# Recognition of a hydrophobic helix in an oxidoreductase

A histidine stands amid the mostly nonpolar side chains of a helix in the target, an NAD(P)-dependent oxidoreductase from Actinomycetes. Its ring offers both a flat packing surface and hydrogen-bonding groups. Here a 68-residue minibinder lays two helices against this site.

Target sequence, possibly one domain of the enzyme: MTVIGLGPMGRAMAASLLRSGHPVTVWNRTPGRADDLVAGGATLAPTPTAAVAASELTILSLTDYQAMYDILGLGGATSRASSVLAGKVLVNLSSDTPDASRDAARWAAVHGASFVTGGVMVPAPAVGGPGAHVFYSGPRAVFDAHEPALRQIGEPRYLGADPGLAQLFYQAHLDVFLTALSSL

Starting binder: LEEAIRRLKRDYAEALREVFRRYEEKARRSDLGDPEEAEALRRWLIDEIWRLFGEFAVKMYDIMQRHQ

Computed backbone of the complex, before any changes:
């Protein structure tokens, strides 16, 4: 499995996958964030395209979806046949809008990749532990094929085929939380 | 339906009130001049708030699945 983006959340997910016995490849713009993961048995890829090429499944944990486009750098007039994404699965656990997720799913399809949107409902220290939940949207068959691996970072819950549903659910639940908090 | 969401919001507010009540009790029993005790209390509160956020996200998911 590949993890791109090694903020606190990305490092926690990579560490949980390593503890579960998965081969883990990592990449981050700032390579020093990988040191503990490499010491734990992860492979640090030299480039983001090498990281994607290393595994069928790539998890992205970035600031936003624009960071994914910037890192992968494949969005130009590049032919689909030359894309490193062909036949790959991208699971983007970054926060963005429902429409950004729908746009990213279309972009991934242009490059021959499958796209799954996810929302992590726990802080980084809780990843892989009891009560960790992650909510997903995208193609059901793709989610089902990778569900055992995704379970290692938190209890996976499928919302539906619309790529925007994971971000919409997160926004709706945040509204419920803020409403409850304001009633104190 | 919308009534189920209203009940969820009320239950969530009650759970948050209990967390803050327990926080106040812990704070009274802590030496907040000790940086380790202050950080432990802060970490406890943040962890409890996140625990409720995840728990109620699952409850909301369950409500939505029943009303599809």
């Amino acid at each position: 499995m590949t993890v791109i983006g090694l903020g606190p959340m990305g490092r926690a997910m990579a560490a949980s996958l390593l503890r579960s016995g998965h081969p883990v490849t990592v990449w981050n713009r700032t390579p020093g964030r990988a040191d503990d993961l490499v010491a734990g048995g992860a492979t640090l890829a030299p480039t983001p395209t090498a990281a994607v090429a290393a595994s069928e499944l790539t998890i992205l944990s970035l600031t936003d979806y624009q960071a994914m486009y910037d890192i992968l750098g494949l969005g130009g007039a590049t032919s689909r046949a030359s894309s490193v994404l062909a036949g790959k699965v991208l699971v983007n656990l970054s926060s963005d809008t429902p429409d950004a997720s729908r746009d990213a799913a279309r972009w991934a399809a242009v490059h021959g990749a499958s796209f799954v949107t996810g929302g992590v409902m726990v802080p980084a220290p809780a990843v892989g532990g009891p009560g960790a939940h992650v909510f997903y949207s995208g193609p059901r068959a793709v989610f089902d094929a990778h569900e055992p691996a995704l379970r290692q970072i938190g209890e996976p819950r499928y919302l539906g085929a619309d790529p925007g549903l994971a971000q919409l659910f997160y926004q709706a639940h945040l509204d419920v939380f803020l409403t409850a908090l304001s009633s104190l | 339906l919308e009534e189920a969401i209203r009940r969820l919001k009320r239950d969530y507010a009650e759970a948050l009130r209990e967390v803050f009540r327990r926080y106040e009790e812990k704070a009274r029993r802590s030496d907040l001049g000790d940086p380790e005790e202050a950080e432990a209390l802060r970490r406890w509160l943040i962890d409890e708030i996140w625990r409720l956020f995840g728990e109620f996200a699952v409850k909301m998911y369950d409500i939505m699945q029943r009303h599809q």

All structures and outcomes are computed rather than measured, with the effect of each change inferred from how a structure prediction rates the interface.

The histidine is target His173. On the binder's second helix, Phe53 and Ala57 pack against it and make backbone hydrogen bonds to it, while Val58 and Tyr61 reach the target's neighbouring strands. The binder's first helix follows the target from Val176 to Leu184. Each step mutates the parent, meaning the best design so far.

## The helical face and its borders

Step 1, L16I+I49G+F53M, ranks far lower than the starting design. In the parent, all three binder residues touch target Phe177, and Phe53 also meets Met121, Tyr170, His173 and Leu174. The variant has no reliable placement, so its contacts are unknown, but removing one side chain and an aromatic ring plausibly leaves Phe177 poorly covered.

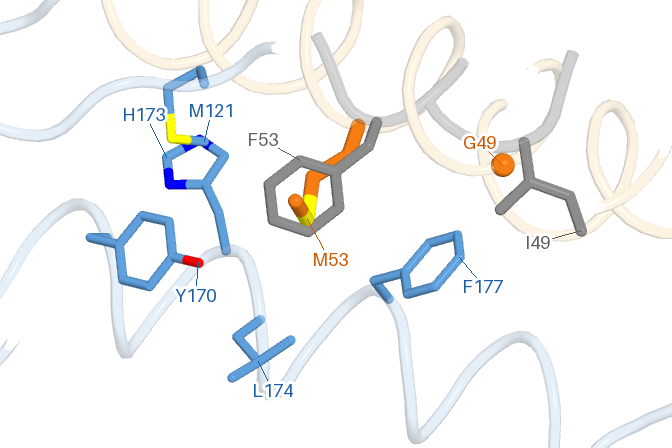
F53M and I49G near target His173 and Phe177, with old side chains gray, new ones orange and target residues blue. These views use one predicted model apiece and draw its polar contacts as dashes; only those that persist from model to model count as bonds in the text.

Step 2, K9R+W50G+M60L, leaves predicted binding essentially unchanged, and the parent stays. Binder Arg9 keeps target Thr179 but loses Val176, which binder Leu8 now covers. Leu60 retains target Phe169 and His173 while losing Ala172. Gly50 only grazes the target's Met121–Pro123 loop, where tryptophan rested, suggesting that this large ring is dispensable.

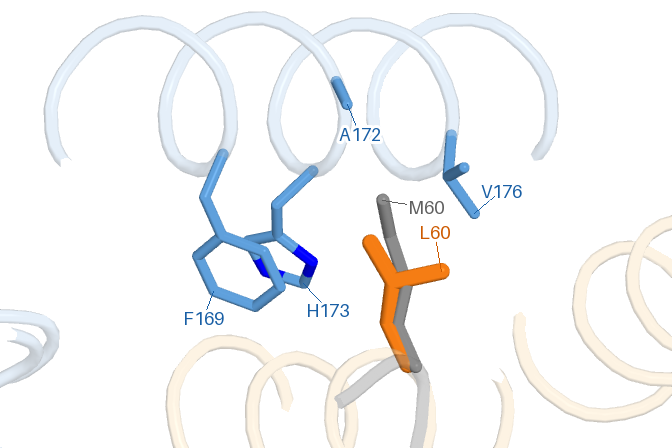
M60L beside target Phe169, Ala172, His173 and Val176.

In step 3, F53L+A57D+Y61F is predicted to be severely damaging. No dependable complex emerges. Asp57 brings a charge to where alanine fits among target Met121, Phe135 and His173, and Phe61 lacks the hydroxyl for tyrosine's hydrogen bond to the target Tyr158 backbone. Either could matter, as could losing the ring at binder position 53.

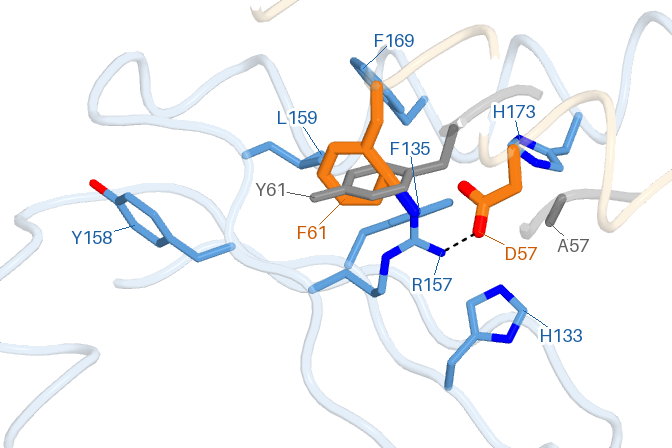
Y61F and A57D with target Phe135, Tyr158, Phe169 and His173.

With Y12S+F53Y+Y61L, step 4 has much weaker predicted binding. Its geometry is uncertain, but serine is probably too short to replace binder Tyr12 across target His173, Val176, Phe177 and Ala180. Tyr53 adds a hydroxyl in largely nonpolar surroundings, and Leu61 cannot make a side-chain hydrogen bond.

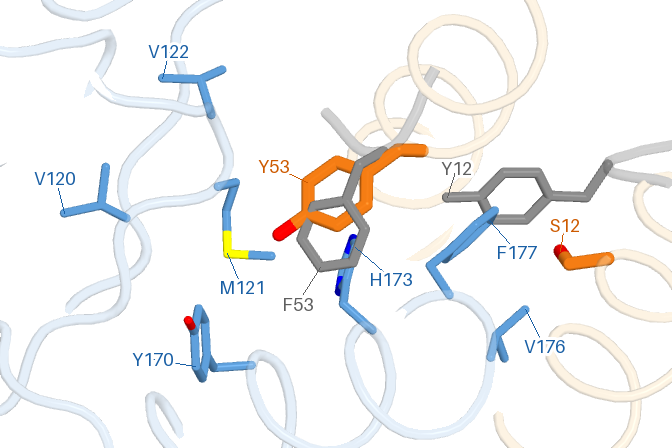
F53Y and Y12S near target Met121, Tyr170, His173 and Phe177.

Step 5, F53N+A57D+V58D, is predicted to bind far worse and finds no convincing position on the target. Three nonpolar contact residues become polar or charged, and such groups are costly to strip of water. Target Arg157, which binder Val58 touches along with His133, might attract an aspartate, but any such benefit appears insufficient.

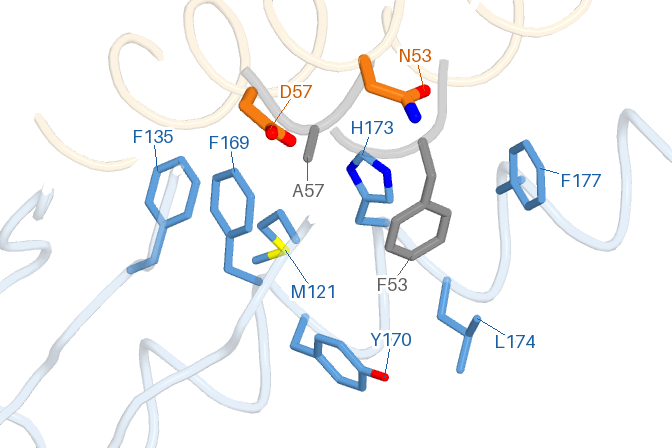
A57D and F53N among target Met121, Phe135, His173 and Phe177.

Step 6 introduces L8M+V58K+M60V, and predicted binding is sharply reduced. Only the parent's contacts can be trusted here. Lys58 could be repelled by target Arg157, and the short, branched Val60 may not span Phe169, Ala172 and His173 as methionine does. Binder Leu8 has little contact to lose, merely brushing target Val176.

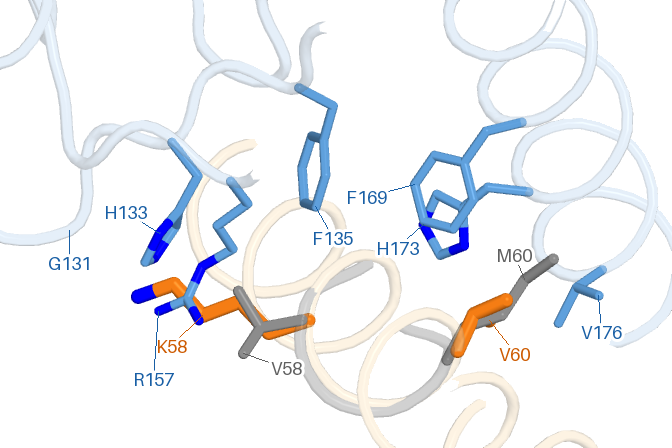
M60V and V58K laid onto the parent's pose, near target His133, Arg157 and Phe169.

The L8M+K9L+W50I variant of step 7 ranks lower. It replaces binder Lys9, lying along target Val176 and Thr179, and Trp50, on the target loop, with branched aliphatic residues. The new arrangement is unresolved. Since glycine is tolerated at position 50 in step 2, loss of tryptophan alone seems an unlikely cause.

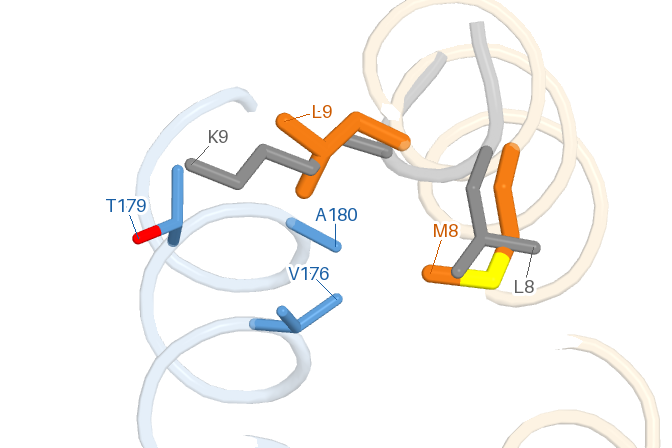
K9L and L8M opposite target Val176, Thr179 and Ala180.

Step 8, K9N+Y12W+A57F, is predicted to be highly damaging. The binder cannot be placed with confidence. Its Ala57 lies close enough to target His173 for a backbone hydrogen bond, so a phenyl ring there may wedge the partners apart. A shorter residue 9 and bulkier residue 12 could also disturb packing on target Val176.

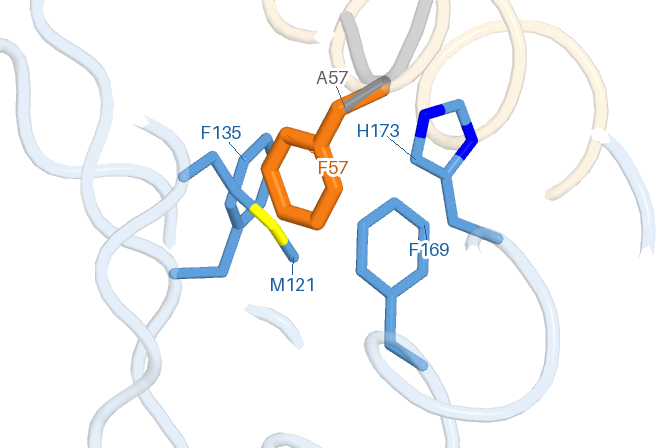
A57F superimposed on the parent's pose, amid target Met121, Phe135, Phe169 and His173.

For L16M+F53W+Y61D in step 9, predicted binding is much weaker, with no trustworthy structure. Tryptophan preserves aromatic character but may be too large for the space binder Phe53 fills between target Tyr170 and Phe177. Asp61 would surrender ring packing on target Phe135, Leu159 and Phe169, while Met16 is more flexible than the leucine it replaces.

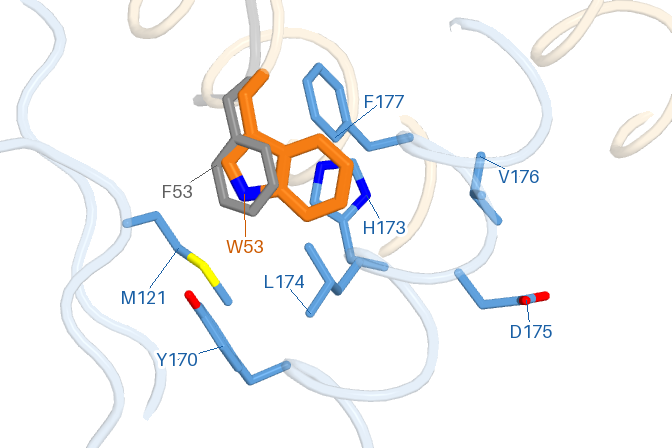
F53W laid onto the parent's pose, beside target Tyr170, His173, Leu174 and Phe177.

Step 10, R17K+F53H+Y61N, ranks far lower and leaves the binding mode undefined. Both aromatic binder residues become smaller and more polar, probably a poor match for their hydrophobic neighbours. The conservative change at binder Arg17, which touches target Leu184, cannot be judged separately.

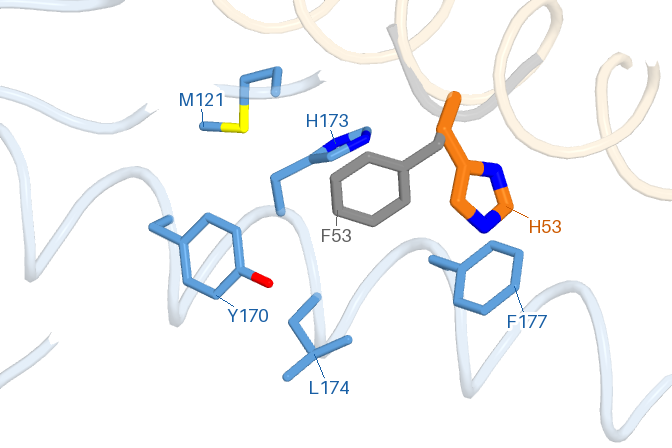
F53H overlaid on the parent's pose, with target Met121, Tyr170, His173 and Phe177.

## Across helix and strands

In step 11, Y12M+M60F+Y61H gives stronger predicted binding and becomes the parent. Binder Met12 keeps target Val176, Phe177 and Ala180 but releases His173. Phe60 holds methionine's former contacts and extends to target Val176. His61 still packs against target Phe135, Leu159 and Phe169, and hydrogen-bonds to Arg157 instead of the Tyr158 backbone.

Elsewhere, binder Asp62 gains a salt bridge to target Arg157, and Leu52 reaches Phe177. Binder Ala13 and Leu16 ease away from target Ala180, and Met64 from Phe169. The helices seem to settle differently, with better polar pairing at the strand, though no single mutation can take the credit.

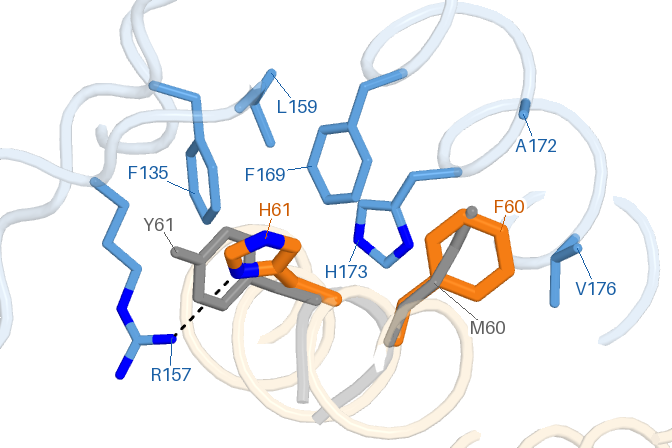
Y61H and M60F against target Phe135, Arg157, Phe169 and His173.

Step 12, A13Q+F60Y+H61V, is predicted to bind much worse than this new parent. Its contacts cannot be assigned, but valine cannot reproduce the hydrogen bond from binder His61 to target Arg157. Tyr60 may bury an unpaired hydroxyl near target Ala172 and Val176, and Gln13 adds bulk near Ala180.

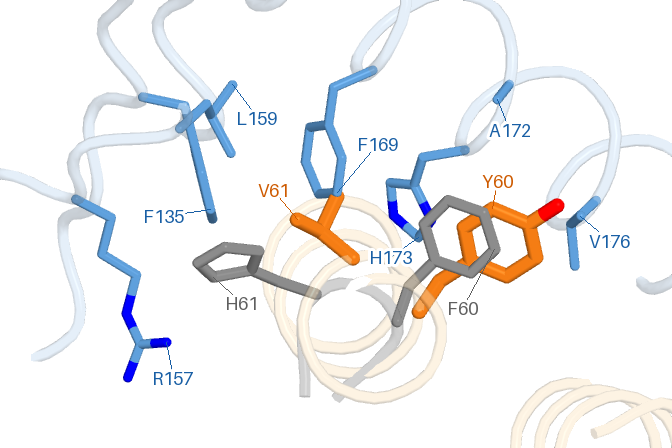
H61V and F60Y laid onto the parent's pose, near target Arg157, Phe169 and Val176.

After M12F+L16E+D47S in step 13, predicted binding is greatly reduced and the placement is unreliable. Binder Leu16 rests on target Phe177 and Leu181, which offer a carboxylate no charged partner, making Glu16 a plausible cause. The rigid Phe12 may also contribute, whereas the replaced Asp47 only skims target Pro123 and Pro125.

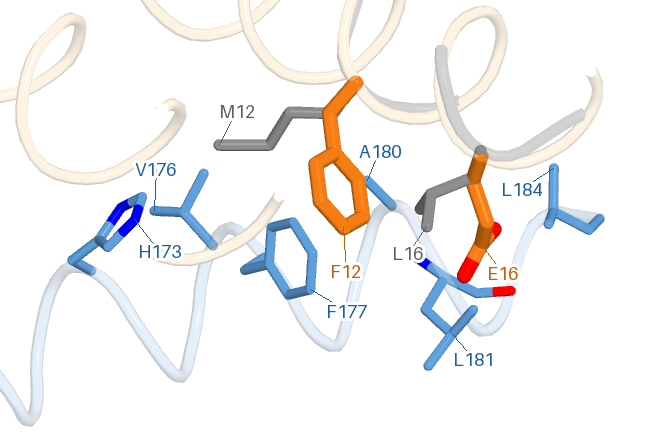
L16E and M12F overlaid on the parent's pose, facing target Val176, Phe177 and Leu181.

## The proline rim

Step 14, K9R+D47M+W50L, is predicted to be advantageous, and all three mutations carry forward. Binder Met47 packs against target Pro123 and Pro125, which aspartate scarcely reached. Leu50 keeps Pro123 while giving up Met121 and Val122, and Arg9 preserves lysine's contacts with target Val176 and Thr179. Proline rings present nonpolar surfaces, so methionine plausibly suits them better than a carboxylate does, although its effect is not isolated.

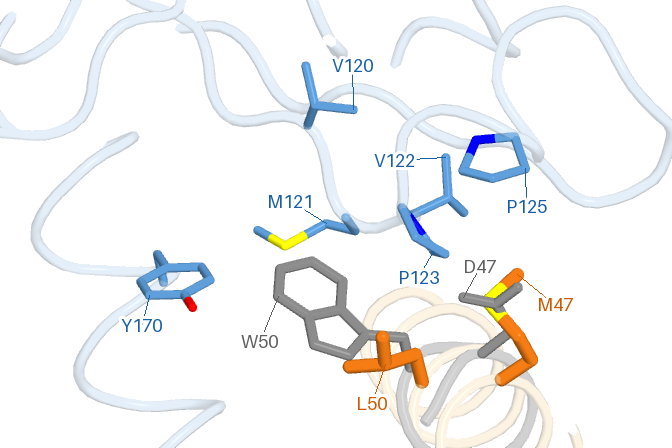
W50L and D47M along target Met121, Val122, Pro123 and Pro125.

With Y23N+R51Y+F56M, step 15 ranks higher and supplies the new parent. Binder Arg51 has no persistent target contact, whereas Tyr51 lies against Pro123 and Ala126. Aromatic rings often pair well with proline, making this the most visible explanation. Binder position 23 remains off the interface and position 56 still only brushes target His173, so contacts do not explain any contribution from them.

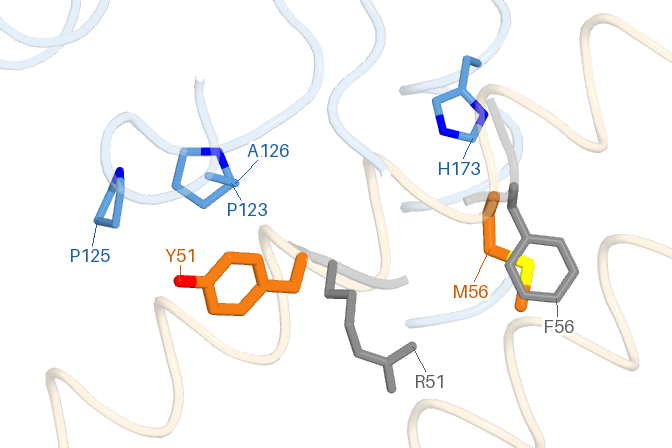
R51Y and F56M with target Pro123, Pro125, Ala126 and His173.

## The centre of the interface

Step 16, M12V+I49W+V58M, has far weaker predicted binding and no well-defined complex. Binder Met12 and Ile49 both touch target Phe177, so shortening one and enlarging the other may create a gap and a clash. Met58 lengthens the side chain facing target His133 and Arg157. Hydrophobic character without matching shape appears insufficient.

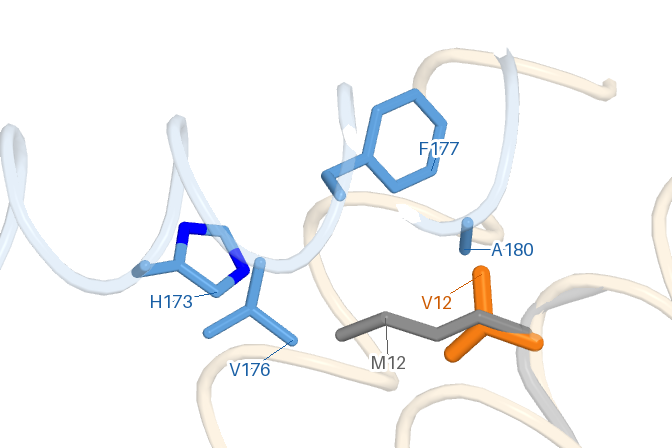
M12V beside target His173, Val176, Phe177 and Ala180.

In step 17, F53V+V58R+F60W ranks much lower. The modelled placement is doubtful, but each mutation suggests a cost. Valine is unlikely to span target Tyr170 to Phe177 as binder Phe53 does, Arg58 brings a like charge toward target Arg157, and Trp60 may crowd target Phe169 and Ala172.

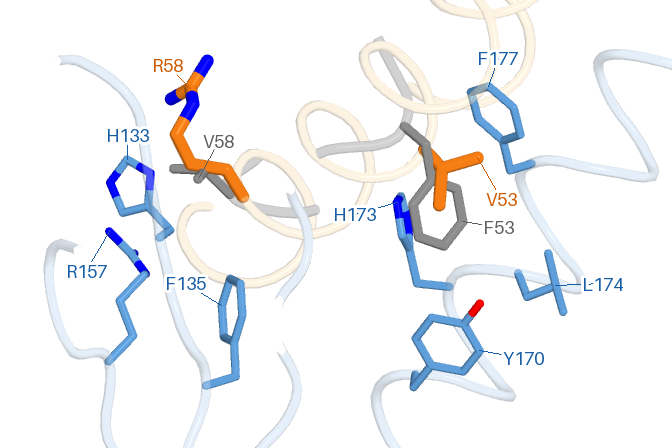
F53V and V58R laid onto the parent's pose, near target Arg157, His173 and Phe177.

Step 18, A13V+L50F+A57E, is predicted to be strongly damaging, and the parent stands. No credible arrangement is found. Glu57 adds both size and charge beside target Met121, Phe135 and His173, and limited room there would also fit the aspartate and phenylalanine results. Added bulk at binder positions 13 and 50 may share responsibility.

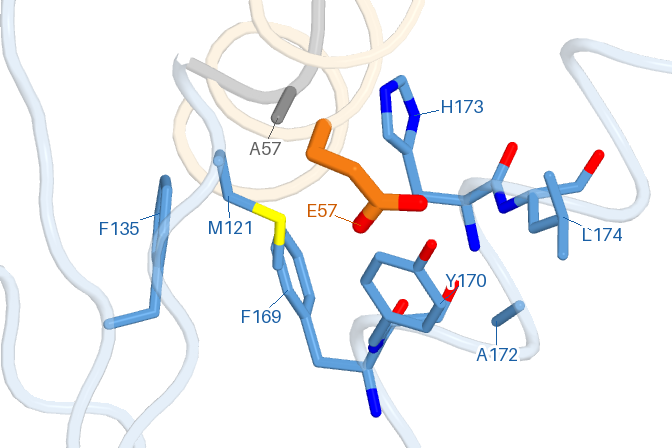
A57E overlaid on the parent's pose, among target Met121, Phe135, Phe169 and His173.

## The interface as a whole

The best design comes from step 15 and ranks far higher than the start. It carries K9R+Y12M+Y23N+D47M+W50L+R51Y+F56M+M60F+Y61H.

Final binder: LEEAIRRLRRDMAEALREVFRRNEEKARRSDLGDPEEAEALRRWLIMEILYLFGEMAVKFHDIMQRHQ

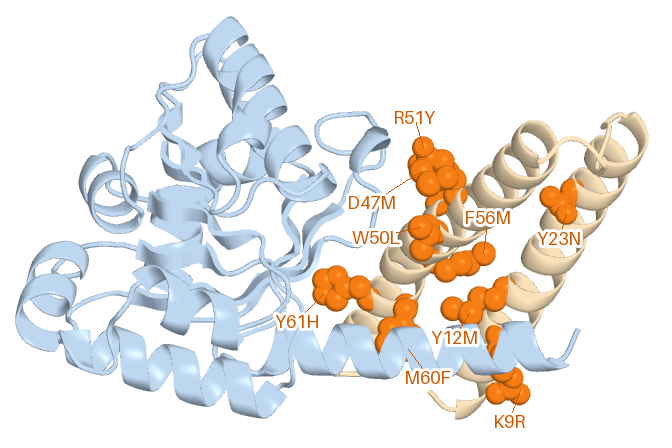
The final complex, with the target pale blue, the binder pale orange and side chains that differ from the start as orange spheres.

Because mutations come in groups, preferences at single positions remain inferences. The predictions favor a closely fitted core around target His173, with phenylalanine at binder position 53, a small alanine at 57, a compact valine at 58 and a nonpolar residue such as phenylalanine at 60. Every variant replacing Phe53, Ala57 or Val58 ranks far lower. Binder Met12, Leu16, Ile49 and Leu52 enclose target Phe177, while Arg9, Arg17 and Phe20 extend the packing along the same target helix.

At the edges, the predictions favor polar partners for target Arg157, supplied by binder His61 and Asp62, and nonpolar or aromatic cover for the target prolines, supplied by Met47, Leu50 and Tyr51. They disfavor charge at binder positions 16, 57 and 58, extra bulk at 57, and any tested change to the size or polarity of the ring at 53.